# Designing a minibinder against a DUF4065 domain-containing protein

The target is a DUF4065 domain-containing protein from Eubacteriales.

Target sequence: MWMAFRKNIAFSDNYVTINLKGGECMQREYPVLSLSNYICSTTADDGRTVTNLQLQKILYYIQGYFMRCLDSLAFDEDIYNWQYGPVVPEAYFEYNVNLSNPINNIDVTAANEFGNSLRIDSKAFNLLHKVLNKCLLYSARQLVSMTHKEDPWKNTASRQMISKNAIKRFFACNDPLGLDS

Starting binder sequence: MMTKKQQLKKLATDKKLYIKYVLRLLKKTKDPEERAELMEQFLDKGDELYYIQEAIEDTDDDDDDDDDDFFI

Predicted structure:
């Protein structure tokens, strides 16, 4: 009889369970500043740099691919239309002190705690790093230019919110970073 | 008194405090029209802050004027 298998198999097929056994599980919809700090820290650990402008585009692509691949938000904070592409106001403000320079205000302890929790959710961990590594192949200017060609930015008025539904629909039908090929 | 760079840094600090206040209001506000007004203020003040900070970077000090350690 397959009754015992049905309970666990039915719930494990589409994503890692939000509450993994053996400890506190970080649920998706991360605080955008915690996610941002992790991105900056893990990039620095690889001997690379990220600027505030790049970070905003990385956050946008992570959000879109989380919707596409995991049917979840990476963060709940809103994304807005800006002349330099999609922007997350909370993250933009946090890192504005760096201007166009590499971000260097990193909390390594908080980033390590975030990373340990993120690794428990292997699908989210692998997807986040796949998006990040692909984005880092492009300059900030190239990322801005890419987002200017995409419907979420193009179809949103200047300084207005890019709706979560607009992002979800675009990424459901398009693979702008080519991650699925 | 204060150098041009120091005056700009003070202006940037004051702007940051105001933007933090706007963000706190945005978290509490549920009325859609009030939220839209707060977001417009945030974006406008964010642009102002960016230009102030760009002006700080463009101030000709050759890093020599940033050494404040001698007066502490």
């Amino acid at each position: 009889m397959w009754m015992a298998f049905r309970k666990n198999i039915a719930f494990s097929d589409n994503y890692v369970t939000i509450n993994l056994k053996g400890g506190e599980c970080m649920q998706r919809e991360y605080p955008v500043l915690s996610l941002s700090n992790y991105i900056c820290s893990t990039t620095a650990d690889d001997g690379r740099t990220v600027t505030n402008l790049q970070l905003q585009k990385i956050l946008y692509y992570i959000q879109g691919y989380f919707m596409r691949c995991l049917d979840s938000l990476a963060f709940d904070e809103d994304i807005y239309n800006w002349q330099y592409g999609p922007v997350v106001p909370e993250a933009y403000f946090e890192y504005n002190v760096n201007l166009s320079n590499p971000i260097n205000n990193i909390d390594v302890t908080a980033a390590n705690e975030f990373g340990n929790s993120l690794r428990i959710d292997s699908k989210a961990f692998n997807l986040l790093h796949k998006v990040l590594n692909k984005c880092l192949l492009y300059s900030a200017r190239q990322l801005v230019s890419m987002t200017h060609k995409e419907d979420p930015w193009k179809n949103t008025a200047s300084r207005q919110m890019i709706s979560k539904n607009a992002i979800k629909r675009f990424f459901a039908c398009n693979d702008p970073l080519g991650l699925d090929s | 008194m204060m150098t041009k760079k120091q005056q700009l840094k003070k202006l940037a600090t004051d702007k940051k405090l105001y933007i933090k206040y706007v963000l706190r209001l945005l978290k509490k506000t549920k009325d859609p029209e009030e939220r839209a007004e707060l977001m417009e203020q945030f974006l406008d003040k964010g642009d102002e802050l960016y230009y102030i900070q760009e002006a700080i970077e463009d101030t000709d000090d050759d890093d020599d004027d940033d050494d404040d350690d001698f007066f502490i």

Every structure and binding effect here is a computed estimate, not a measurement.

## Mutant 1: K9Y/L23R/L43F

The edits replace binder Lys9 and Leu23 in helix 1 and Leu43 in helix 2. Their original contacts are unknown because the starting design cannot be placed reliably on the target.

K9Y/L23R/L43F is a predicted gain for binding and becomes the best design so far. Arg23 lies against target Phe93 and forms a salt bridge with Glu94, while Phe43 nestles among target Tyr80, Trp82, Val87 and Arg159. Tyr9 finds no consistent partner. The charge pair and aromatic packing plausibly help, but the individual contributions cannot be separated.

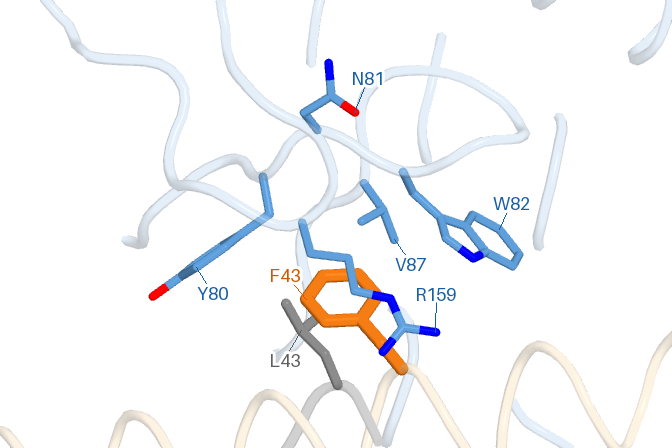
L43F near target Tyr80, Trp82, Val87 and Arg159, with the old side chain gray, the new one orange and target residues blue. In every panel, a dashed line is a polar contact in that particular model; only those that persist from model to model count as bonds in the text.

## Mutant 2: F42N

Binder Phe42, in helix 2, rests on target Pro89, Tyr92 and Phe93. Consider F42N, which tends to worsen predicted binding sharply. The model no longer settles on a pose, probably because a small polar amide cannot cover this hydrophobic patch.

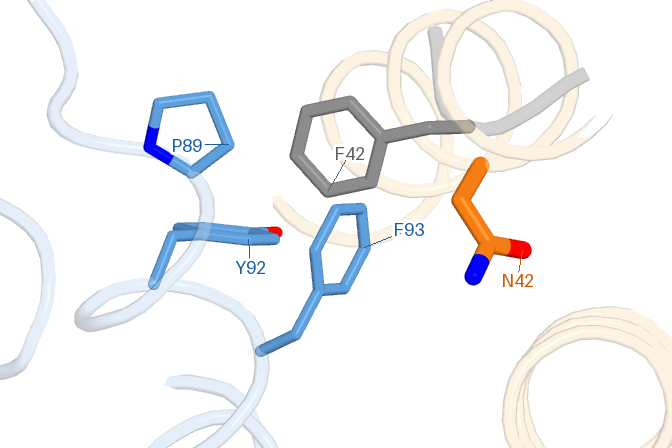
F42N with target Pro89, Tyr92 and Phe93.

## Mutant 3: R23K

Binder Arg23 touches target Phe93 and pairs with Glu94. R23K appears to impair modelled binding. Lysine retains both contacts, so they do not explain the loss. Arginine's flat guanidinium group may fit better beside the ring and the carboxylate.

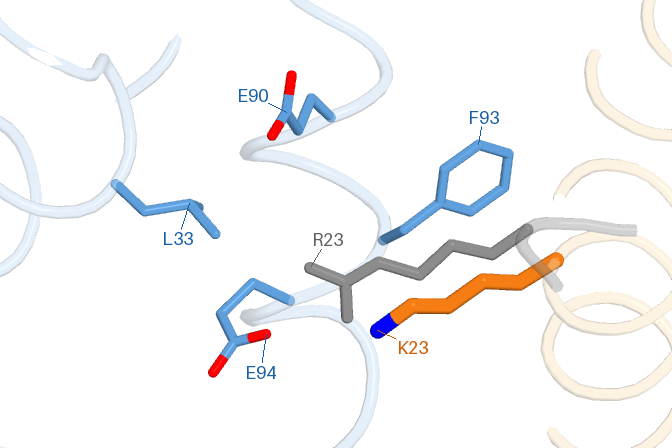
R23K with target Glu90, Phe93 and Glu94.

## Mutant 4: L49K/Y50H/F71W

In binder helix 2, Leu49 contacts target Leu99, and Tyr50 contacts target Trp82 and Tyr84. Binder Phe71, in the tail, has no regular partner.

On this prediction, L49K/Y50H/F71W would make binding much weaker. The binder's placement becomes uncertain. A charge beside target Leu99 is one plausible cause, though no edit is isolated.

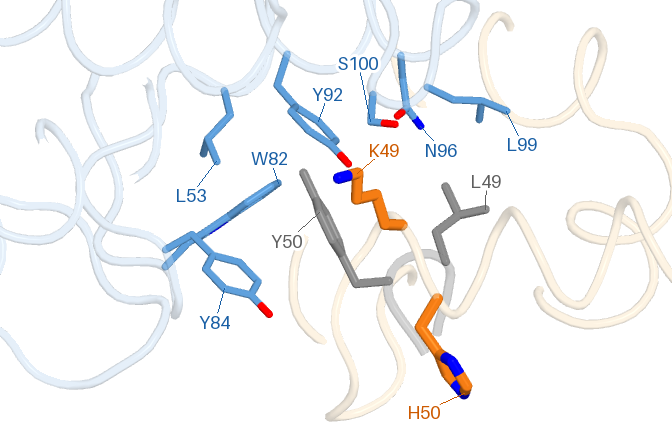
L49K and Y50H with target Trp82, Tyr84 and Leu99.

## Mutant 5: I19Q/Y50Q/F70D

Binder Ile19, in helix 1, leans on target Phe93, and binder Tyr50 on target Trp82 and Tyr84. Phe70, in the binder's tail, makes no lasting contact.

I19Q/Y50Q/F70D is a large predicted loss for binding. No dependable pose remains. Losing hydrophobic cover over target Phe93 could matter, but any of the edits might be responsible.

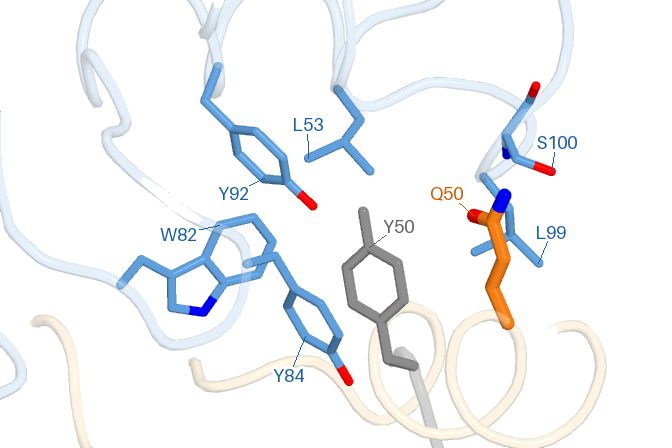
Y50Q, overlaid on the earlier design's pose, with target Trp82 and Tyr84.

## Mutant 6: D47M

Binder Asp47, in helix 2, hydrogen-bonds to target Trp82 and Gln83, packs against Gln83 and forms a salt bridge with Arg159. Consider D47M, which tends to worsen computed binding severely. The pose is now unresolved, presumably because methionine cannot sustain this polar network.

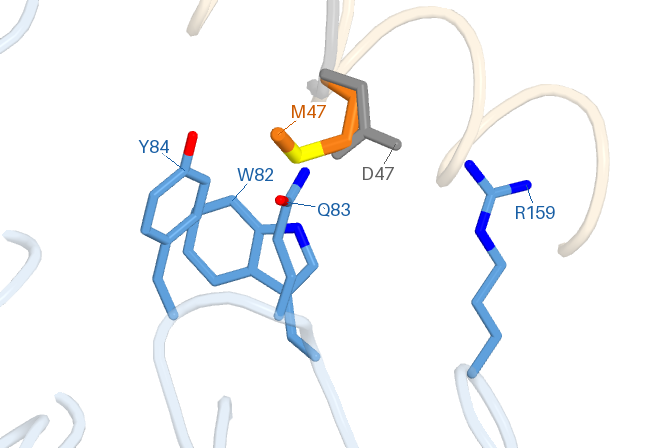
D47M, overlaid on the earlier design's pose, with target Trp82, Gln83 and Arg159.

## Mutant 7: D47E

This edit keeps the charge of binder Asp47 but lengthens the side chain facing target Trp82, Gln83 and Arg159. D47E appears to impair predicted binding greatly. Again there is no trustworthy pose. Charge alone seems insufficient, and the extra methylene may push the carboxylate out of position.

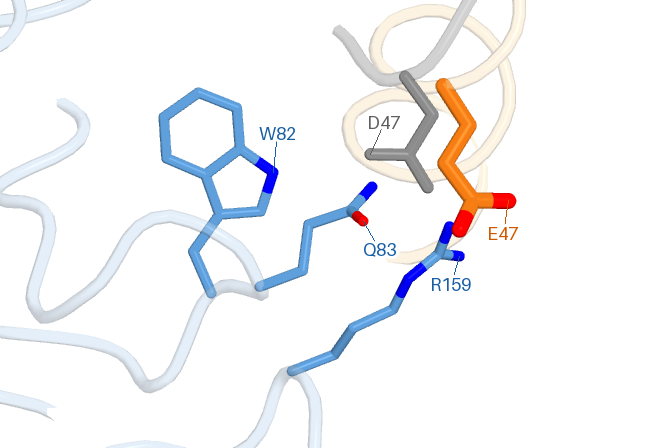
D47E, overlaid on the earlier design's pose, with target Trp82, Gln83 and Arg159.

## Mutant 8: K16I/D47N/Y50Q

Binder Lys16, in helix 1, lies along target Asn96 and Leu99. Binder Asp47 engages target Trp82, Gln83 and Arg159, and binder Tyr50 meets target Trp82 and Tyr84.

On this prediction, K16I/D47N/Y50Q would make binding far weaker. The model cannot dock the mutant with confidence. The neutral Asn47 is a suspect, given that position's sensitivity, but it is not tested alone.

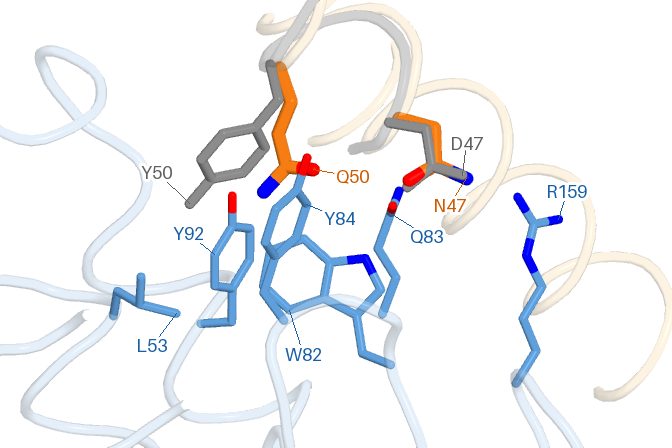
D47N and Y50Q, overlaid on the earlier design's pose, with target Trp82, Gln83, Tyr84 and Arg159.

## Mutant 9: L25E

Binder Leu25, in helix 1, has no persistent contact with the target. L25E is a gain for modelled binding and is carried forward. Glu25 also stays off the interface, although binder Tyr9 now reaches target Leu99. The contacts offer no direct explanation, but glutamate might stabilize this lysine-rich helix.

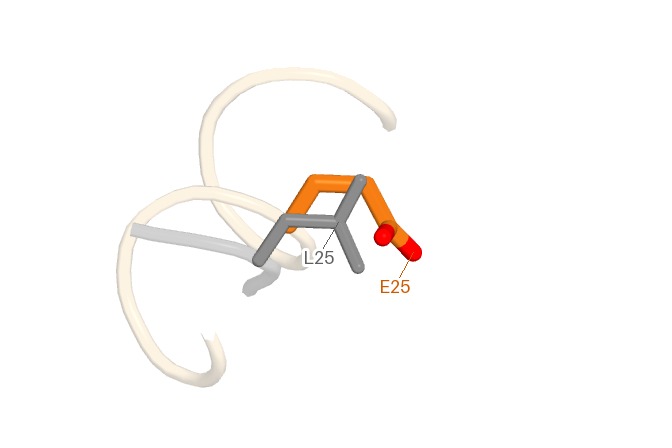
L25E, with no target residue near enough to be drawn.

## Mutant 10: L26V

Binder Leu26, in helix 1, sits against target Phe93. Consider L26V, which tends to worsen predicted binding considerably. Val26 loses that contact, and a new salt bridge from binder Lys27 to target Glu90 does not compensate. Valine is probably too short, and it also favors helices less than leucine does.

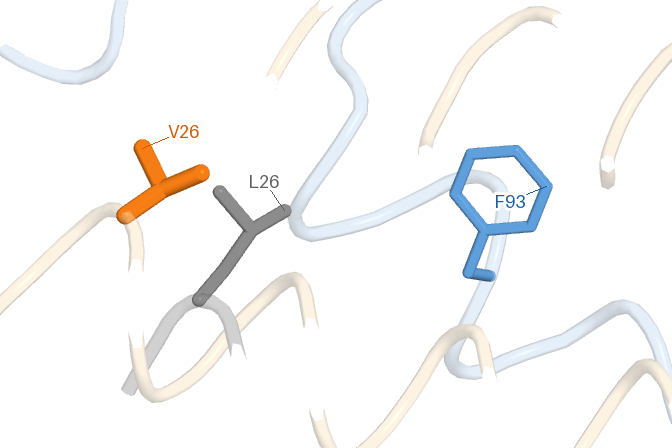
L26V with target Phe93.

## Mutant 11: R23K

The edit is now made with Glu25 present, where binder Arg23 still meets target Phe93 and Glu94. R23K appears to impair computed binding here too. Lys23 touches Phe93 but loses the salt bridge, suggesting that lysine holds Glu94 less securely than arginine does.

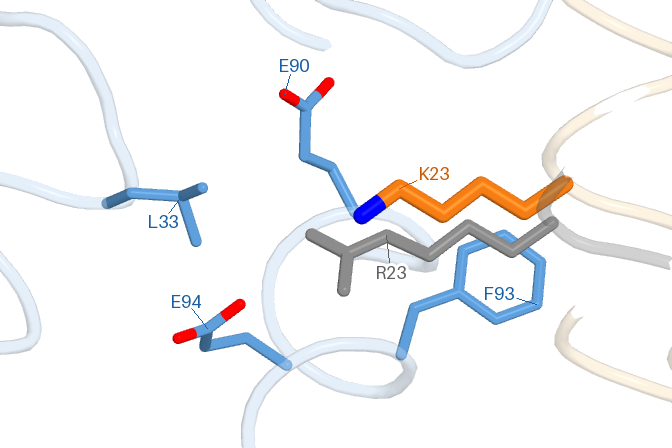
R23K with target Glu90, Phe93 and Glu94.

## Mutant 12: R23N

A short, neutral side chain replaces binder Arg23 beside target Phe93 and Glu94. On this prediction, R23N would make binding much weaker. Asn23 keeps the Phe93 contact but has no salt bridge, and binder Tyr9 and Ala12 both lose target Leu99. The position seems to need reach and positive charge.

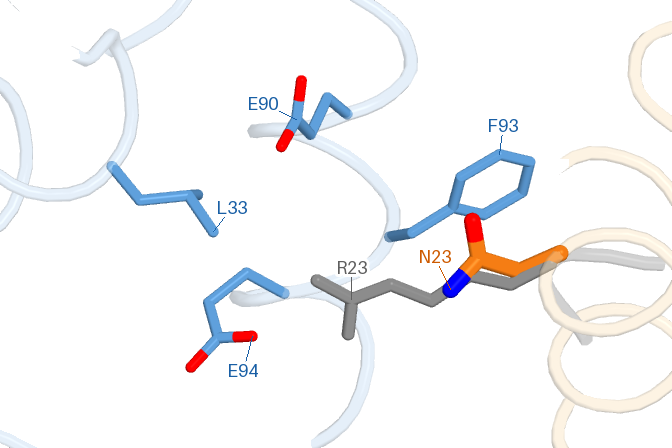
R23N with target Glu90, Phe93 and Glu94.

## Mutant 13: L49S

Binder Leu49 makes a hydrophobic contact with target Leu99. L49S is a major loss for predicted binding. No convincing pose survives. Serine is probably too small and polar for the site, which fits the earlier loss in the mutant carrying Lys49.

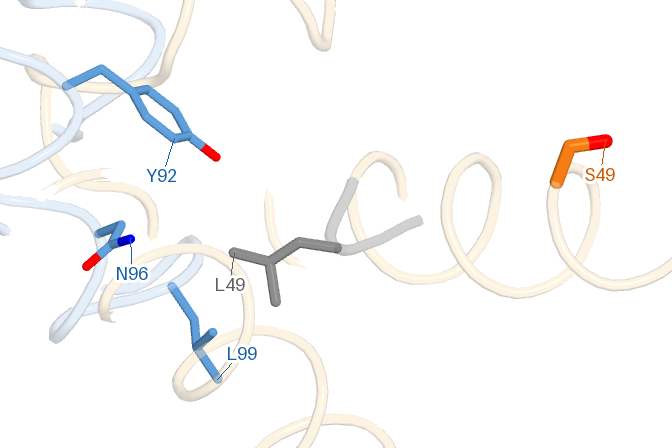
L49S, overlaid on the earlier design's pose, with target Tyr92, Asn96 and Leu99.

## Mutant 14: F43M

Binder Phe43 sits among target Tyr80, Trp82, Val87 and Arg159. Consider F43M, which tends to worsen modelled binding steeply. The binder can no longer be positioned reliably. Methionine is hydrophobic too, so the site likely prefers a broad, rigid ring, as the unresolved starting design with leucine also suggests.

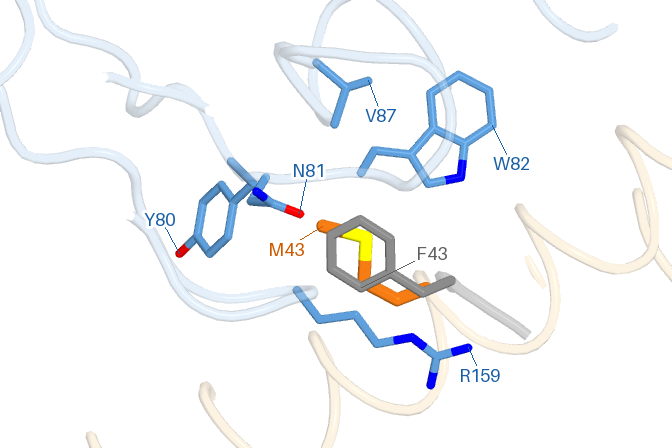
F43M with target Tyr80, Trp82, Val87 and Arg159.

## Mutant 15: M39S

Binder Met39, in helix 2, spans target Tyr80 and Pro89. M39S appears to impair predicted binding heavily. The docking becomes uncertain, probably because serine leaves both rings without a nonpolar partner.

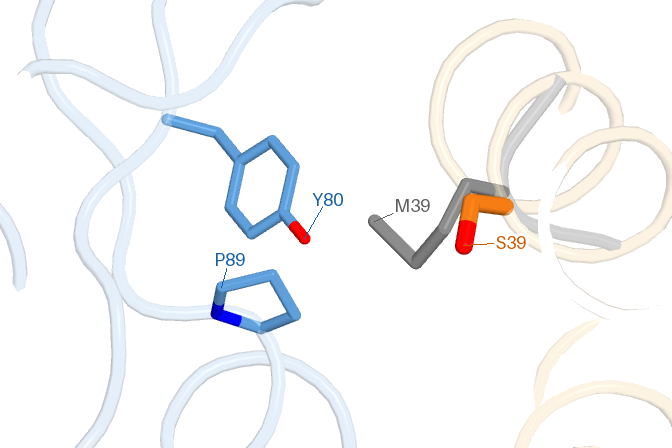
M39S, overlaid on the earlier design's pose, with target Tyr80 and Pro89.

## Mutant 16: D44R

Binder Asp44, in helix 2, forms a salt bridge with target Arg159. On this prediction, D44R would make binding far weaker. Arg44 only grazes Arg159, and binder Tyr9 loses target Leu99. Reversing the charge likely turns attraction into repulsion.

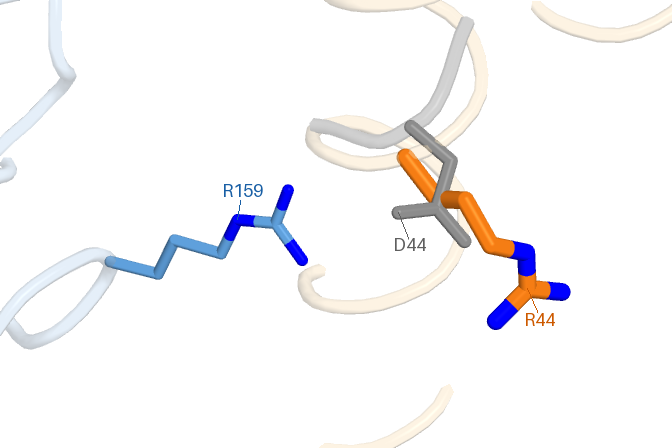
D44R with target Arg159.

## Mutant 17: Y50Q

In the best design so far, binder Tyr50 contacts target Leu53 and Tyr84. Y50Q is a large predicted gain for binding and is kept. Gln50 touches only Tyr84, while binder Ile19 gains target Asn96 and binder Tyr9 loses target Leu99.

The contacts do not clearly explain this, though a slimmer side chain may let the binder seat better. Y50Q also appeared in mutants 5 and 8, so those losses probably came from its companion edits, although Glu25 was absent then.

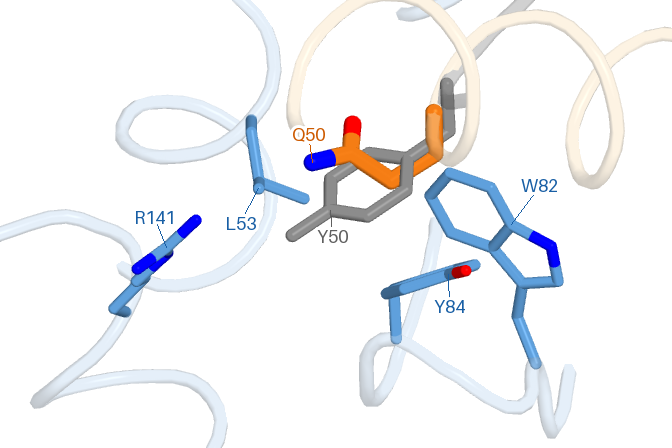
Y50Q with target Leu53, Trp82, Tyr84 and Arg141.

## Mutant 18: G46A

Binder Gly46, in helix 2, scarcely reaches target Trp82. Consider G46A, which tends to improve predicted binding and is retained. Ala46 packs against target Trp82 and Tyr92, so its methyl group probably fills a gap while steadying the helix.

Elsewhere, binder Ile19 trades target Asn96 for Tyr92, and binder Phe43 picks up target Val87. Binder Asp47 stops packing against target Gln83 but keeps the hydrogen bond.

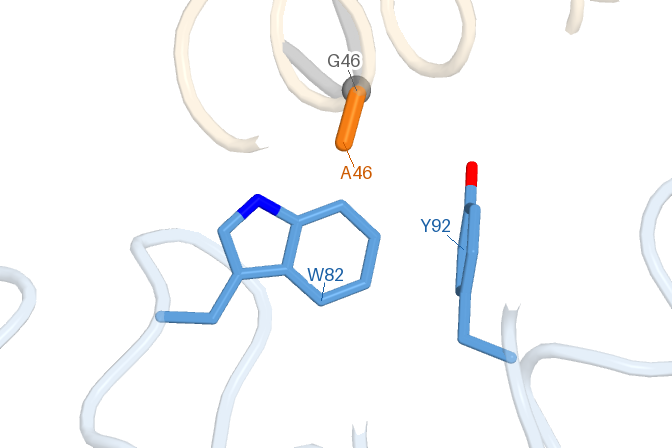
G46A with target Trp82 and Tyr92.

## The resulting design

The best design overall is mutant 18, which carries K9Y/L23R/L25E/L43F/G46A/Y50Q. It has a confidently modelled interface and is predicted to bind far better than the starting design.

Final binder sequence: MMTKKQQLYKLATDKKLYIKYVRRELKKTKDPEERAELMEQFFDKADELQYIQEAIEDTDDDDDDDDDDFFI

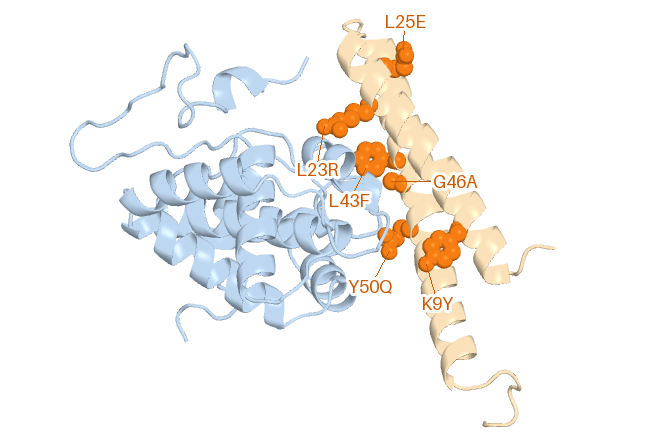
The final complex, with the target pale blue, the binder pale orange and the side chains that differ from the start as orange spheres.

## What this target wants from a binder

The predictions favor two helices that cover the target's aromatic residues with well-fitted nonpolar side chains. In binder helix 2, Met39 and Phe42 cover target Tyr80, Pro89, Tyr92 and Phe93. An aromatic ring at 43 and alanine at 46 meet target Trp82, and Leu49 meets target Leu99. From binder helix 1, Ile19 and Leu26 close over target Phe93.

Specific charges border this core. The model prefers arginine at binder position 23 for target Glu94, and aspartates at binder positions 44 and 47 for target Arg159, with Asp47 also hydrogen-bonding to target Trp82 and Gln83. Glutamine is favored over tyrosine at binder position 50, and glutamate over leucine at 25, off the interface.

Other modelled contacts are not tested individually. Binder Lys16 lies on target Asn96, Val97 and Leu99, binder Glu40 pairs with target Arg159, and binder Gln53 touches target Leu99 and hydrogen-bonds to the backbone of Ser100.

The predictions argue against small polar residues in the hydrophobic core and against positive charge facing target Arg159. They also caution against seemingly conservative swaps, since R23K, L26V, F43M and D47E all lower expected binding.